# Substitutions in a minibinder against a SnoaL-like protein

The target is a SnoaL-like domain-containing protein from Actinomycetes.

Target sequence: MNHQSIEASGIRNHAQQRATEDGRSQRQEQADWLDSLVPDPSEVPSLCDEPRFAELLRGIVADHAPHVFAIVQEYGERVDGRVAAWGMAFDERAEIVTVEGDVWMSLRSPEAALPNFRFGTRIRSRLVWFDRDAITSAAAECT

Starting minibinder sequence: MKDLEIFVYRLDAETGELTYLATVEDHADVWPFLNDLPNGDQLVAYIKDPDGNIDEQILSQRKR

A model of the two together, with the target as the first chain:
């Protein structure tokens, strides 16, 4: 060990003193510790160039993407409707947020949400799947 | 005529403890318990259908 700061180590027991003498802040020491928890990637070759890597990541995202849906409350029989909540459907679960943004629900399926949004006989609920491509096409036609 | 049972619990955010609150028969009756929760706590509902299947819902509310 050829570290010349060894002789000063016995004096330092305060984070401020250590930062000044070590030349690194307490935040730098924490970052170094966090990095030590992960294998160093600097000697590993990249999988591909940047454009190809971005394409691969988009593919991974597409493969894992949930389906987006809404819970729509219906007043009476087709009298009116409002979007009451948005959700993400995964293979074996769904996550839902009310449009007011104040309630979250973790459910086993999108359909499991429907009873939570019914009230009496006048408020019904429907599950409506979102198709971004259909909306984009319709918006393009409207000019 | 089918009997739905919904067992409603509070999940304490600090301790992780479940505290039984009530059994109700309609999903609409769950909302008041959620509205009465302390900030940070979650409501856990176990829904038992007449066939004995149990589903689980976890509800959280952010108060403004």
């Amino acid at each position: 060990m050829n570290h010349q700061s060894i002789e000063a180590s016995g004096i330092r027991n305060h984070a401020q003193q250590r930062a000044t003498e070590d030349g690194r802040s307490q935040r730098q020491e924490q970052a170094d510790w966090l990095d030590s928890l992960v294998p160093d990637p600097s000697e590993v070759p990249s999988l591909c160039d940047e454009p190809r890597f971005a394409e691969l990541l988009r593919g991974i995202v597409a493969d894992h993407a949930p389906h987006v849906f809404a819970i729509v409350q219906e007043y009476g029989e087709r009298v009116d409707g409002r979007v009451a909540a948005w959700g993400m459907a995964f293979d074996e679960r769904a996550e839902i947020v009310t449009v007011e943004g104040d309630v979250w629900m973790s459910l086993r399926s999108p359909e499991a949400a429907l009873p939570n949004f019914r009230f009496g006989t006048r408020i019904r609920s429907r599950l409506v799947w979102f198709d971004r491509d259909a909306i984009t096409s319709a918006a393009a036609e409207c000019t | 005529m089918k009997d739905l049972e919904i067992f409603v619990y509070r999940l304490d955010a600090e301790t992780g403890e479940l505290t039984y609150l009530a059994t109700v028969e309609d999903h609409a009756d769950v909302w008041p318990f959620l509205n009465d929760l302390p900030n940070g706590d979650q409501l856990v509902a176990y829904i038992k259908d007449p066939d004995g299947n149990i589903d689980e819902q976890i509800l959280s509310q952010r108060k403004r």

Every structure and outcome here comes from computational prediction, not from measurement.

## The binder's fourth strand and first helix

L59W, in the binder's fourth strand, scores far below the starting design, which is the incumbent, or best design so far. The original leucine rests against target M105, whereas the tryptophan variant cannot be placed on the target with confidence. A likely reading is that the space beside the methionine suits a medium aliphatic side chain and cannot take a broad indole ring.

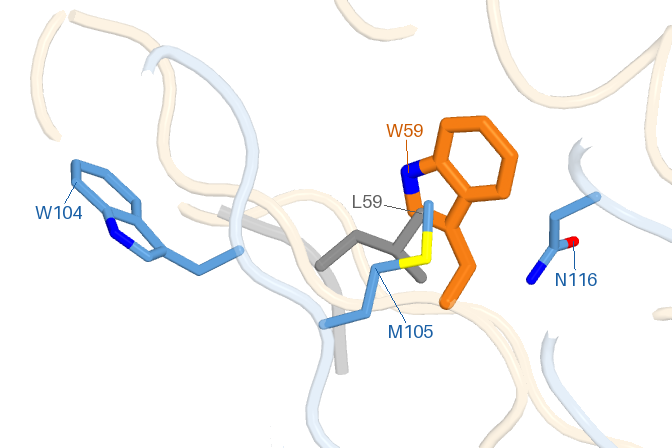
L59W laid onto the earlier design's pose, with the old side chain in gray, the new one in orange and target W104, M105 and N116 in blue. These views use one predicted model apiece and draw its polar contacts as dashes; the text follows the consensus of the predictions, so the two can differ.

Q61Y, further along the strand, is predicted to weaken binding greatly. Binder Q61 lies against target V103, and with tyrosine there is no reliable model of the complex. A rigid ring may be unable to follow the path of the slender, flexible glutamine.

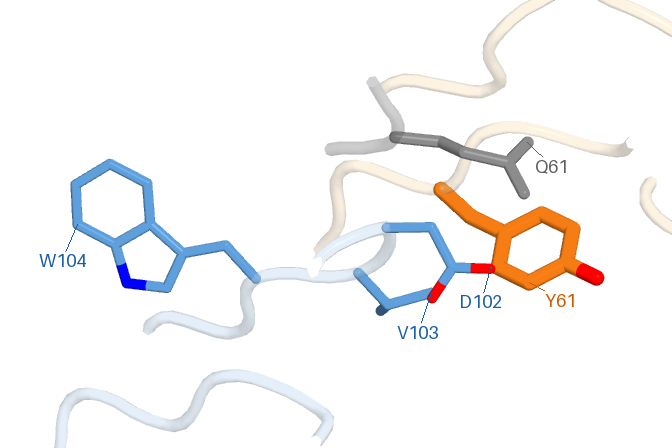
Q61Y beside target D102, V103 and W104.

H27K, in the binder's first helix, comes out far behind in the prediction. The histidine sits against target P115 and hydrogen-bonds to target N116, while the lysine variant has no dependable pose. Imidazole offers a flat face and a hydrogen-bonding edge in one compact group, a combination that lysine probably cannot reproduce.

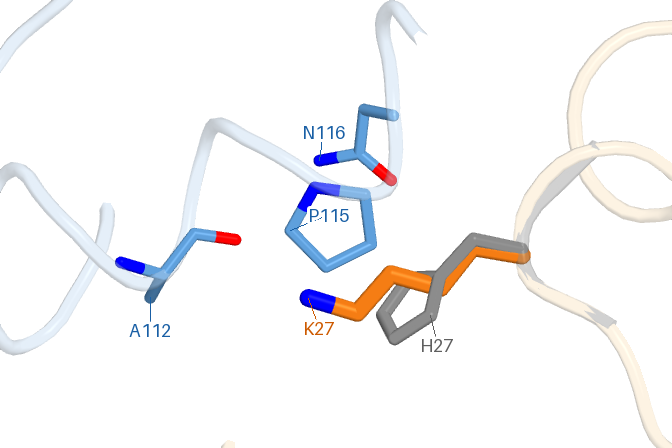
H27K overlaid on the earlier pose, with target A112, P115 and N116.

Q57I, in the fourth strand, is predicted to be deleterious. Binder Q57 touches target L107 while its amide hydrogen-bonds to target N116 and the backbone of target A112. Isoleucine keeps only the nonpolar contact. Elsewhere, binder H27 trades its hydrogen bond to N116 for simple packing, binder W31 leaves target M105, and binder E56 loses its salt bridge to target R108. The amide therefore seems to help position its neighbors too.

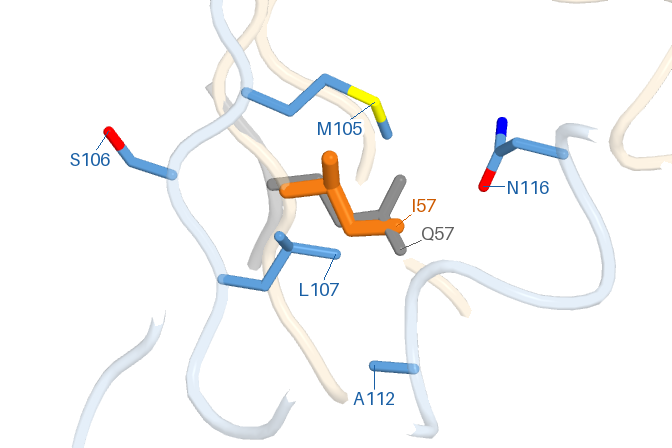
Q57I among target M105, S106, L107, A112 and N116.

## The strand pairing and the adjoining loop

S60A is predicted to be strongly deleterious. Binder S60 pairs with target W104 through a hydrogen bond between their backbones, and after the substitution the binder's placement is uncertain. Alanine could make the same bond, so this contact does not explain the result. Loss of the hydroxyl or alanine's weak preference for strands may contribute.

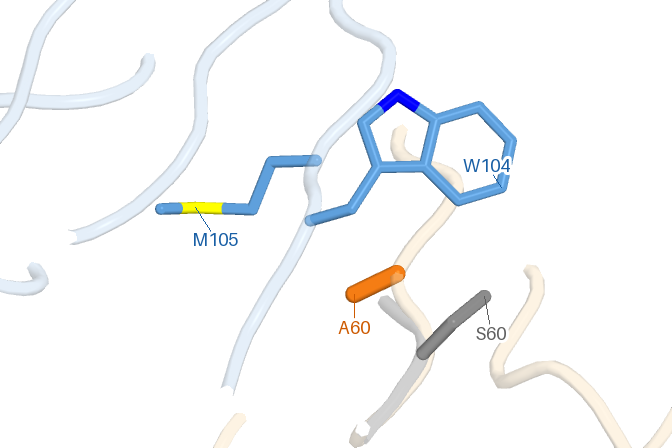
S60A next to target W104 and M105.

With R62I, in the loop after the strand, predicted affinity is much lower. Binder R62 hydrogen-bonds to the backbone of target G101 and pairs its own backbone with that of target D102. No trustworthy pose emerges for the variant. A branched, nonpolar residue may be a poor match for this polar, acidic stretch of the target.

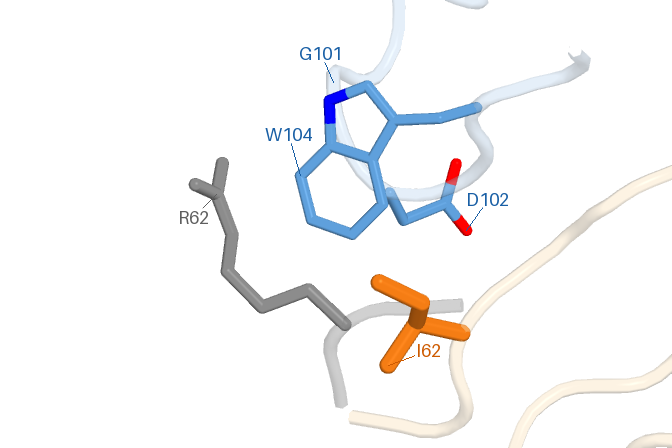
R62I superimposed on the earlier pose, near target G101, D102 and W104.

Q61R is predicted to strengthen binding, and this variant becomes the incumbent. Where glutamine leaned on target V103, arginine forms a salt bridge with target D102. Arginine retains the flexibility that tyrosine lacks and adds a positive charge within reach of the carboxylate, which plausibly accounts for the gain. Q61R is carried forward.

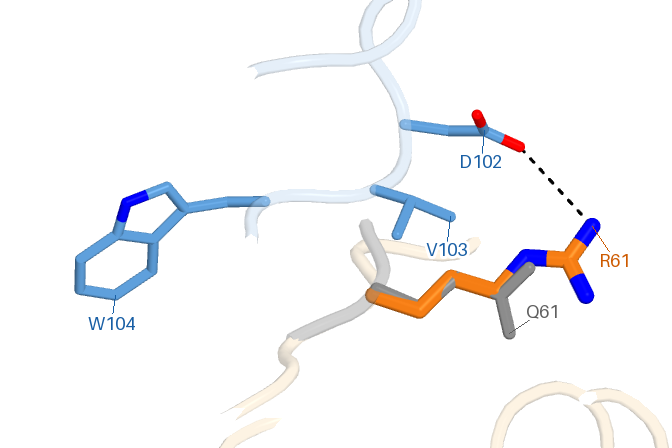
Q61R with target D102, V103 and W104.

## Side chains along the fourth strand

L59W, now on the Q61R background, comes out far behind the incumbent in the prediction. Leucine still contacts target M105, and tryptophan again leaves the complex without a credible arrangement. The salt bridge nearby apparently cannot make up for the extra bulk.

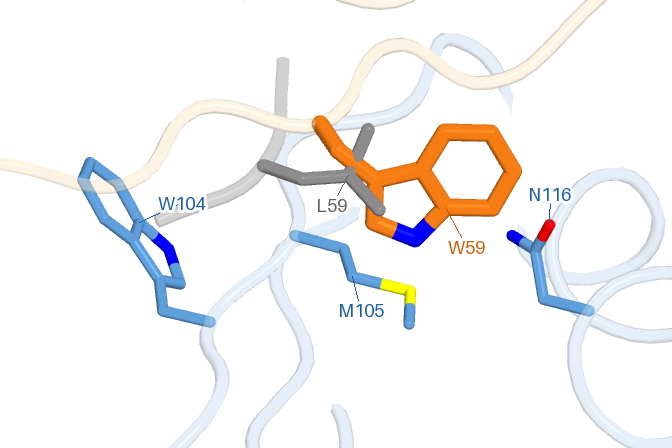
L59W placed on the earlier pose, alongside target W104, M105 and N116.

Q57I on this background scores below the incumbent. As before, isoleucine preserves the contact with target L107 but cannot hydrogen-bond to target A112 or N116. Binder H27 again touches N116 without bonding to it, binder W31 parts from target M105, and binder D55 stops packing against target R108. The repetition suggests that hydrophobic contact alone is not enough at position 57.

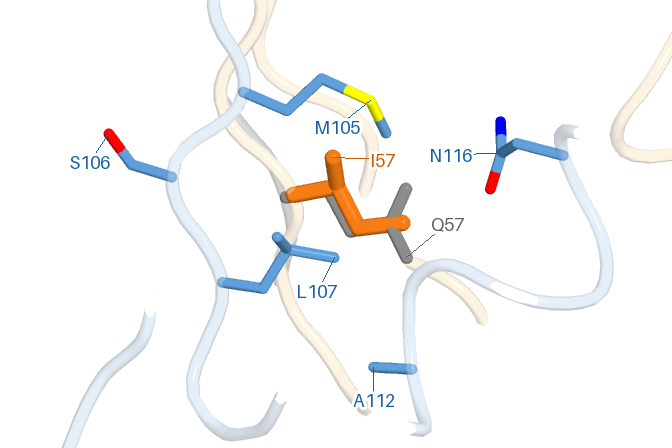
Q57I and the surrounding target residues M105, S106, L107, A112 and N116.

E56L is predicted to weaken binding sharply. The binder's glutamate forms a salt bridge with target R108, and the leucine variant has no well-defined bound position. Leucine is of similar size but offers nothing to a guanidinium group, so the missing negative charge is the likely cause.

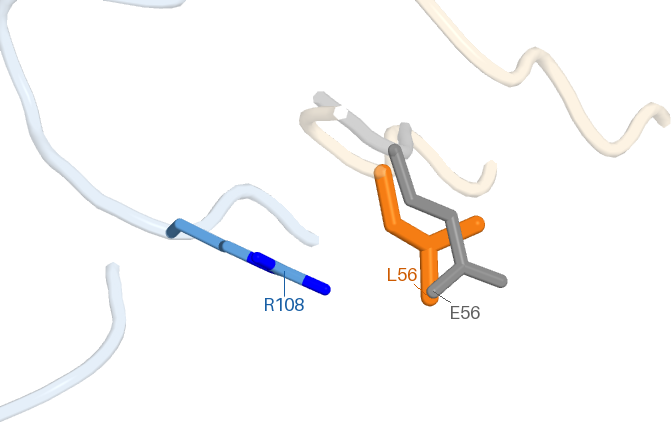
E56L opposite target R108.

With R61S, predicted affinity is lower than the incumbent's. The salt bridge to target D102 gives way to a hydrogen bond with that residue's backbone. A short polar residue can thus keep a foothold here, but a neutral bond appears to be worth less than the charge pair. Arginine stays.

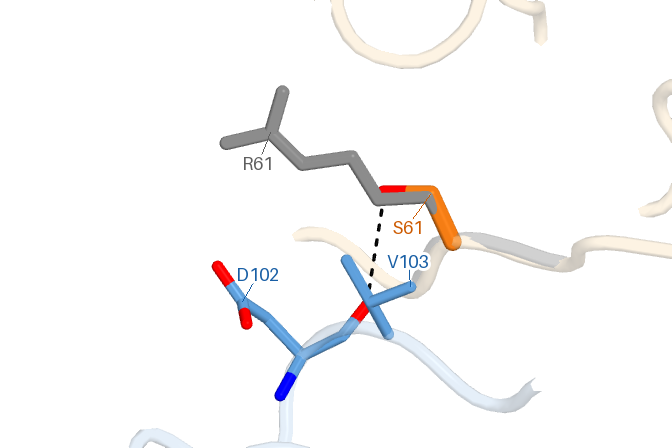
R61S near target D102 and V103.

## The helix face and the N-terminal loop

W31H, in the binder's first helix, scores far below the incumbent. Tryptophan spreads across target V103, M105 and F119 and hydrogen-bonds to the backbone of target N116. Histidine keeps the hydrogen bond but loses the packing. Because the polar contact survives, the comparison points to coverage of this hydrophobic patch as the indole's main contribution.

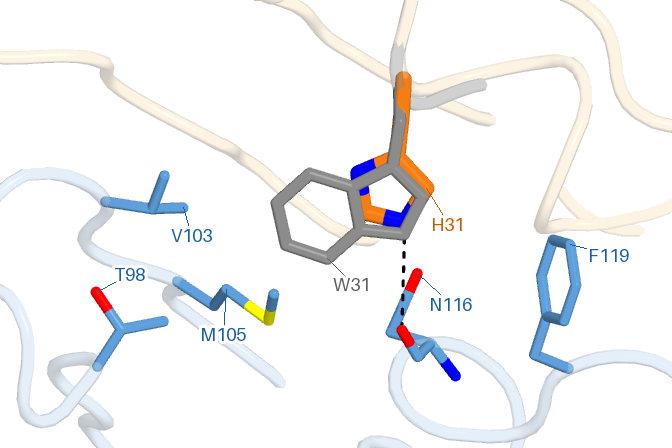
W31H with target T98, V103, M105, N116 and F119.

D3N, near the binder's N terminus, is predicted to be neutral. Neither aspartate nor asparagine makes a lasting contact with the target, so removing the charge probably matters little to the interface. The substitution is not kept.

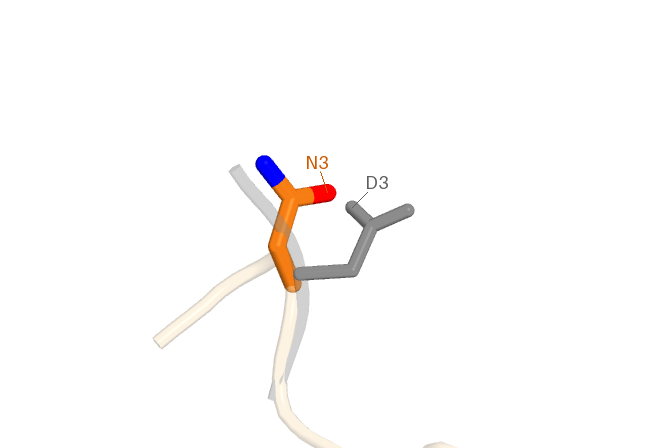
D3N, with no target residue close enough to be drawn.

A28E, in the first helix, is predicted to be beneficial, and Q61R/A28E becomes the incumbent. Like alanine, glutamate touches target F119, but it also reaches the backbone of target G120 with a hydrogen bond. Its methylene groups can lie against a ring while its carboxylate accepts a bond from a backbone NH.

The binder also shifts on the target. Binder Y9 meets target I11 and binder L18 meets target A15, while binder D55 loses its packing against target R108 and binder E5 comes close to the like-charged target E7. The gain may reflect the new hydrogen bond, the wider contact surface or both.

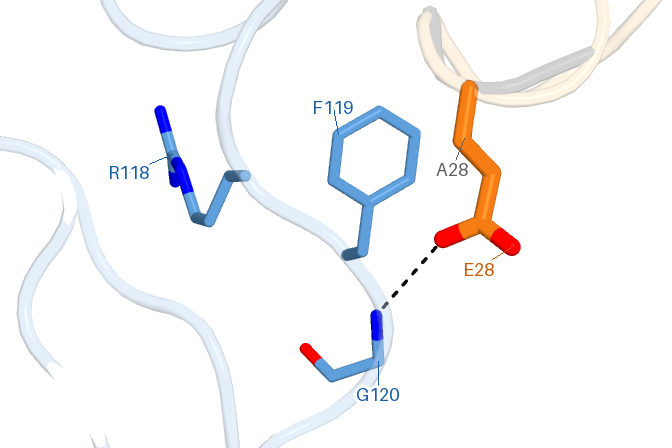
A28E with the old binder laid onto the new pose, beside target R118, F119 and G120.

## Around target N116

Q57I, made on Q61R/A28E, is predicted to be strongly deleterious. Once more the contact with target L107 remains and the hydrogen bonds to target A112 and N116 disappear. This time the binder moves, separating its Y9 and L18 from target I11 and A15. New packing of binder H27 and W31 against target N116, and of binder S60 against target W104, does not compensate. The larger penalty may mean that the wider interface depends on the glutamine as an anchor.

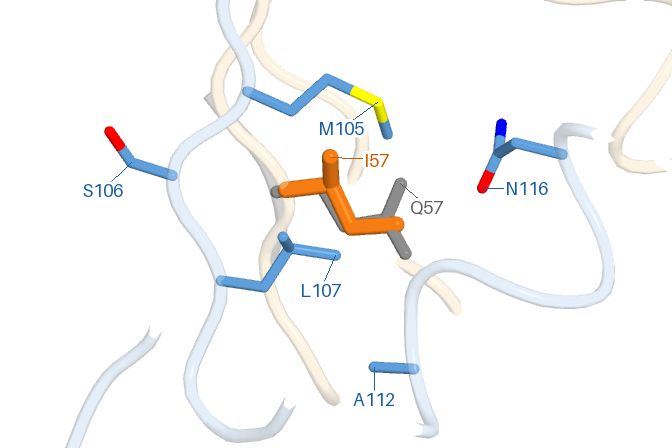
Q57I shown with target M105, S106, L107, A112 and N116.

H27Y comes out behind the incumbent in the prediction. Tyrosine still lies against target P115 but lacks the hydrogen bond to target N116. The pose changes, and binder Y9 and L18 lose their target contacts here too. Taken with H27K, this suggests that a ring satisfies the proline, while histidine also has the geometry to bond with the asparagine.

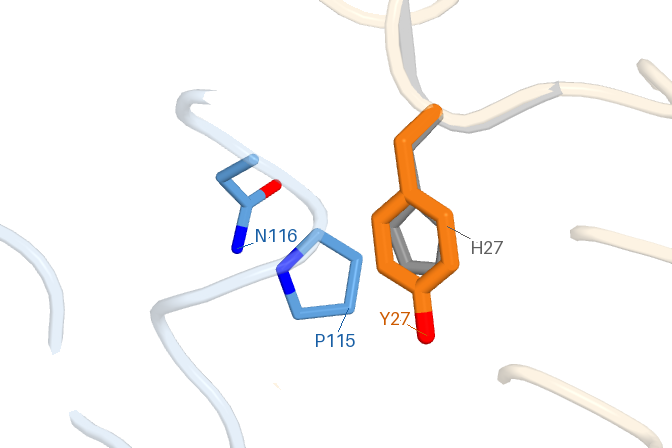
H27Y with the old binder overlaid on the new pose, next to target P115 and N116.

## Along target D102 to M105

R61Y is predicted to weaken binding severely. In the incumbent's shifted pose, binder R61 only grazes target D102 and V103, yet the tyrosine variant cannot be placed reliably. Loss of a salt bridge therefore does not explain the result. Since Q61Y behaves the same way, the aromatic ring itself is probably hard to accommodate.

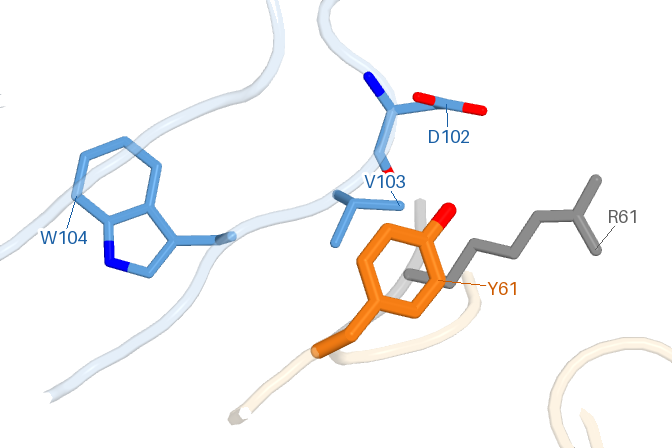
R61Y laid over the earlier pose, with target D102, V103 and W104.

L59W on Q61R/A28E scores far below the incumbent. Leucine remains against target M105 in the shifted pose, and tryptophan again yields no convincing complex. The same outcome on three backgrounds supports the inference that room at this position is limited.

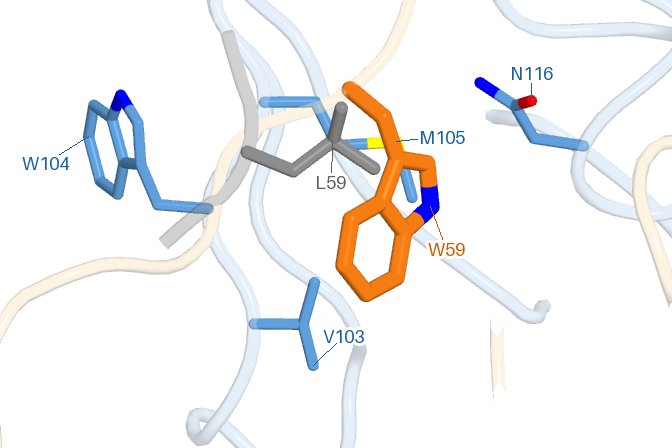
L59W set onto the earlier pose, near target V103, W104, M105 and N116.

## The whole interface

The best design overall is Q61R/A28E, which scores far above the starting design and has a confidently predicted interface.

Final sequence: MKDLEIFVYRLDAETGELTYLATVEDHEDVWPFLNDLPNGDQLVAYIKDPDGNIDEQILSRRKR

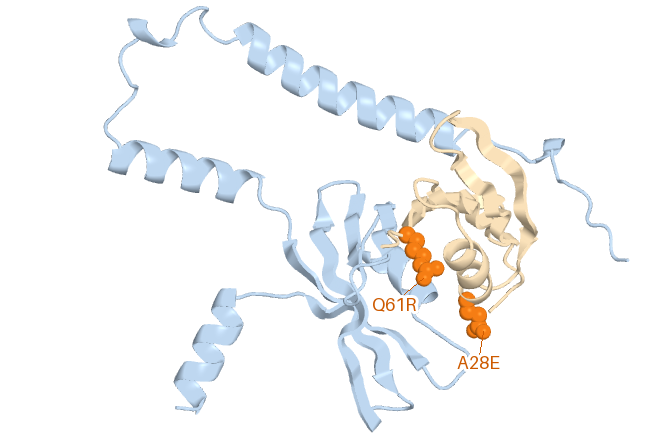
The final complex, with the target in pale blue, the binder in pale orange and the side chains introduced by Q61R/A28E as orange spheres.

The predictions favor a binder that pairs a strand with the target, joining the backbones of binder I58, S60 and R62 to those of target S106, W104 and D102. Along that strand, they favor an acidic residue at 56 for target R108, a glutamine amide at 57 for target A112 and N116, and a leucine-sized side chain at 59 for target M105. Arginine is the preferred residue of those tried at 61, although its salt bridge to target D102 does not persist in the final pose.

On the binder's helix, the favored residues both pack and hydrogen-bond. Histidine at 27 serves target P115 and N116, glutamate at 28 serves target F119 and G120, and tryptophan at 31 covers target V103, M105 and F119 while bonding to the backbone of target N116.

The predictions argue against bulky aromatics at binder positions 59 and 61, aliphatic replacements at 56, 57 and 62, alanine at 60, lysine or tyrosine at 27, and a smaller ring at 31.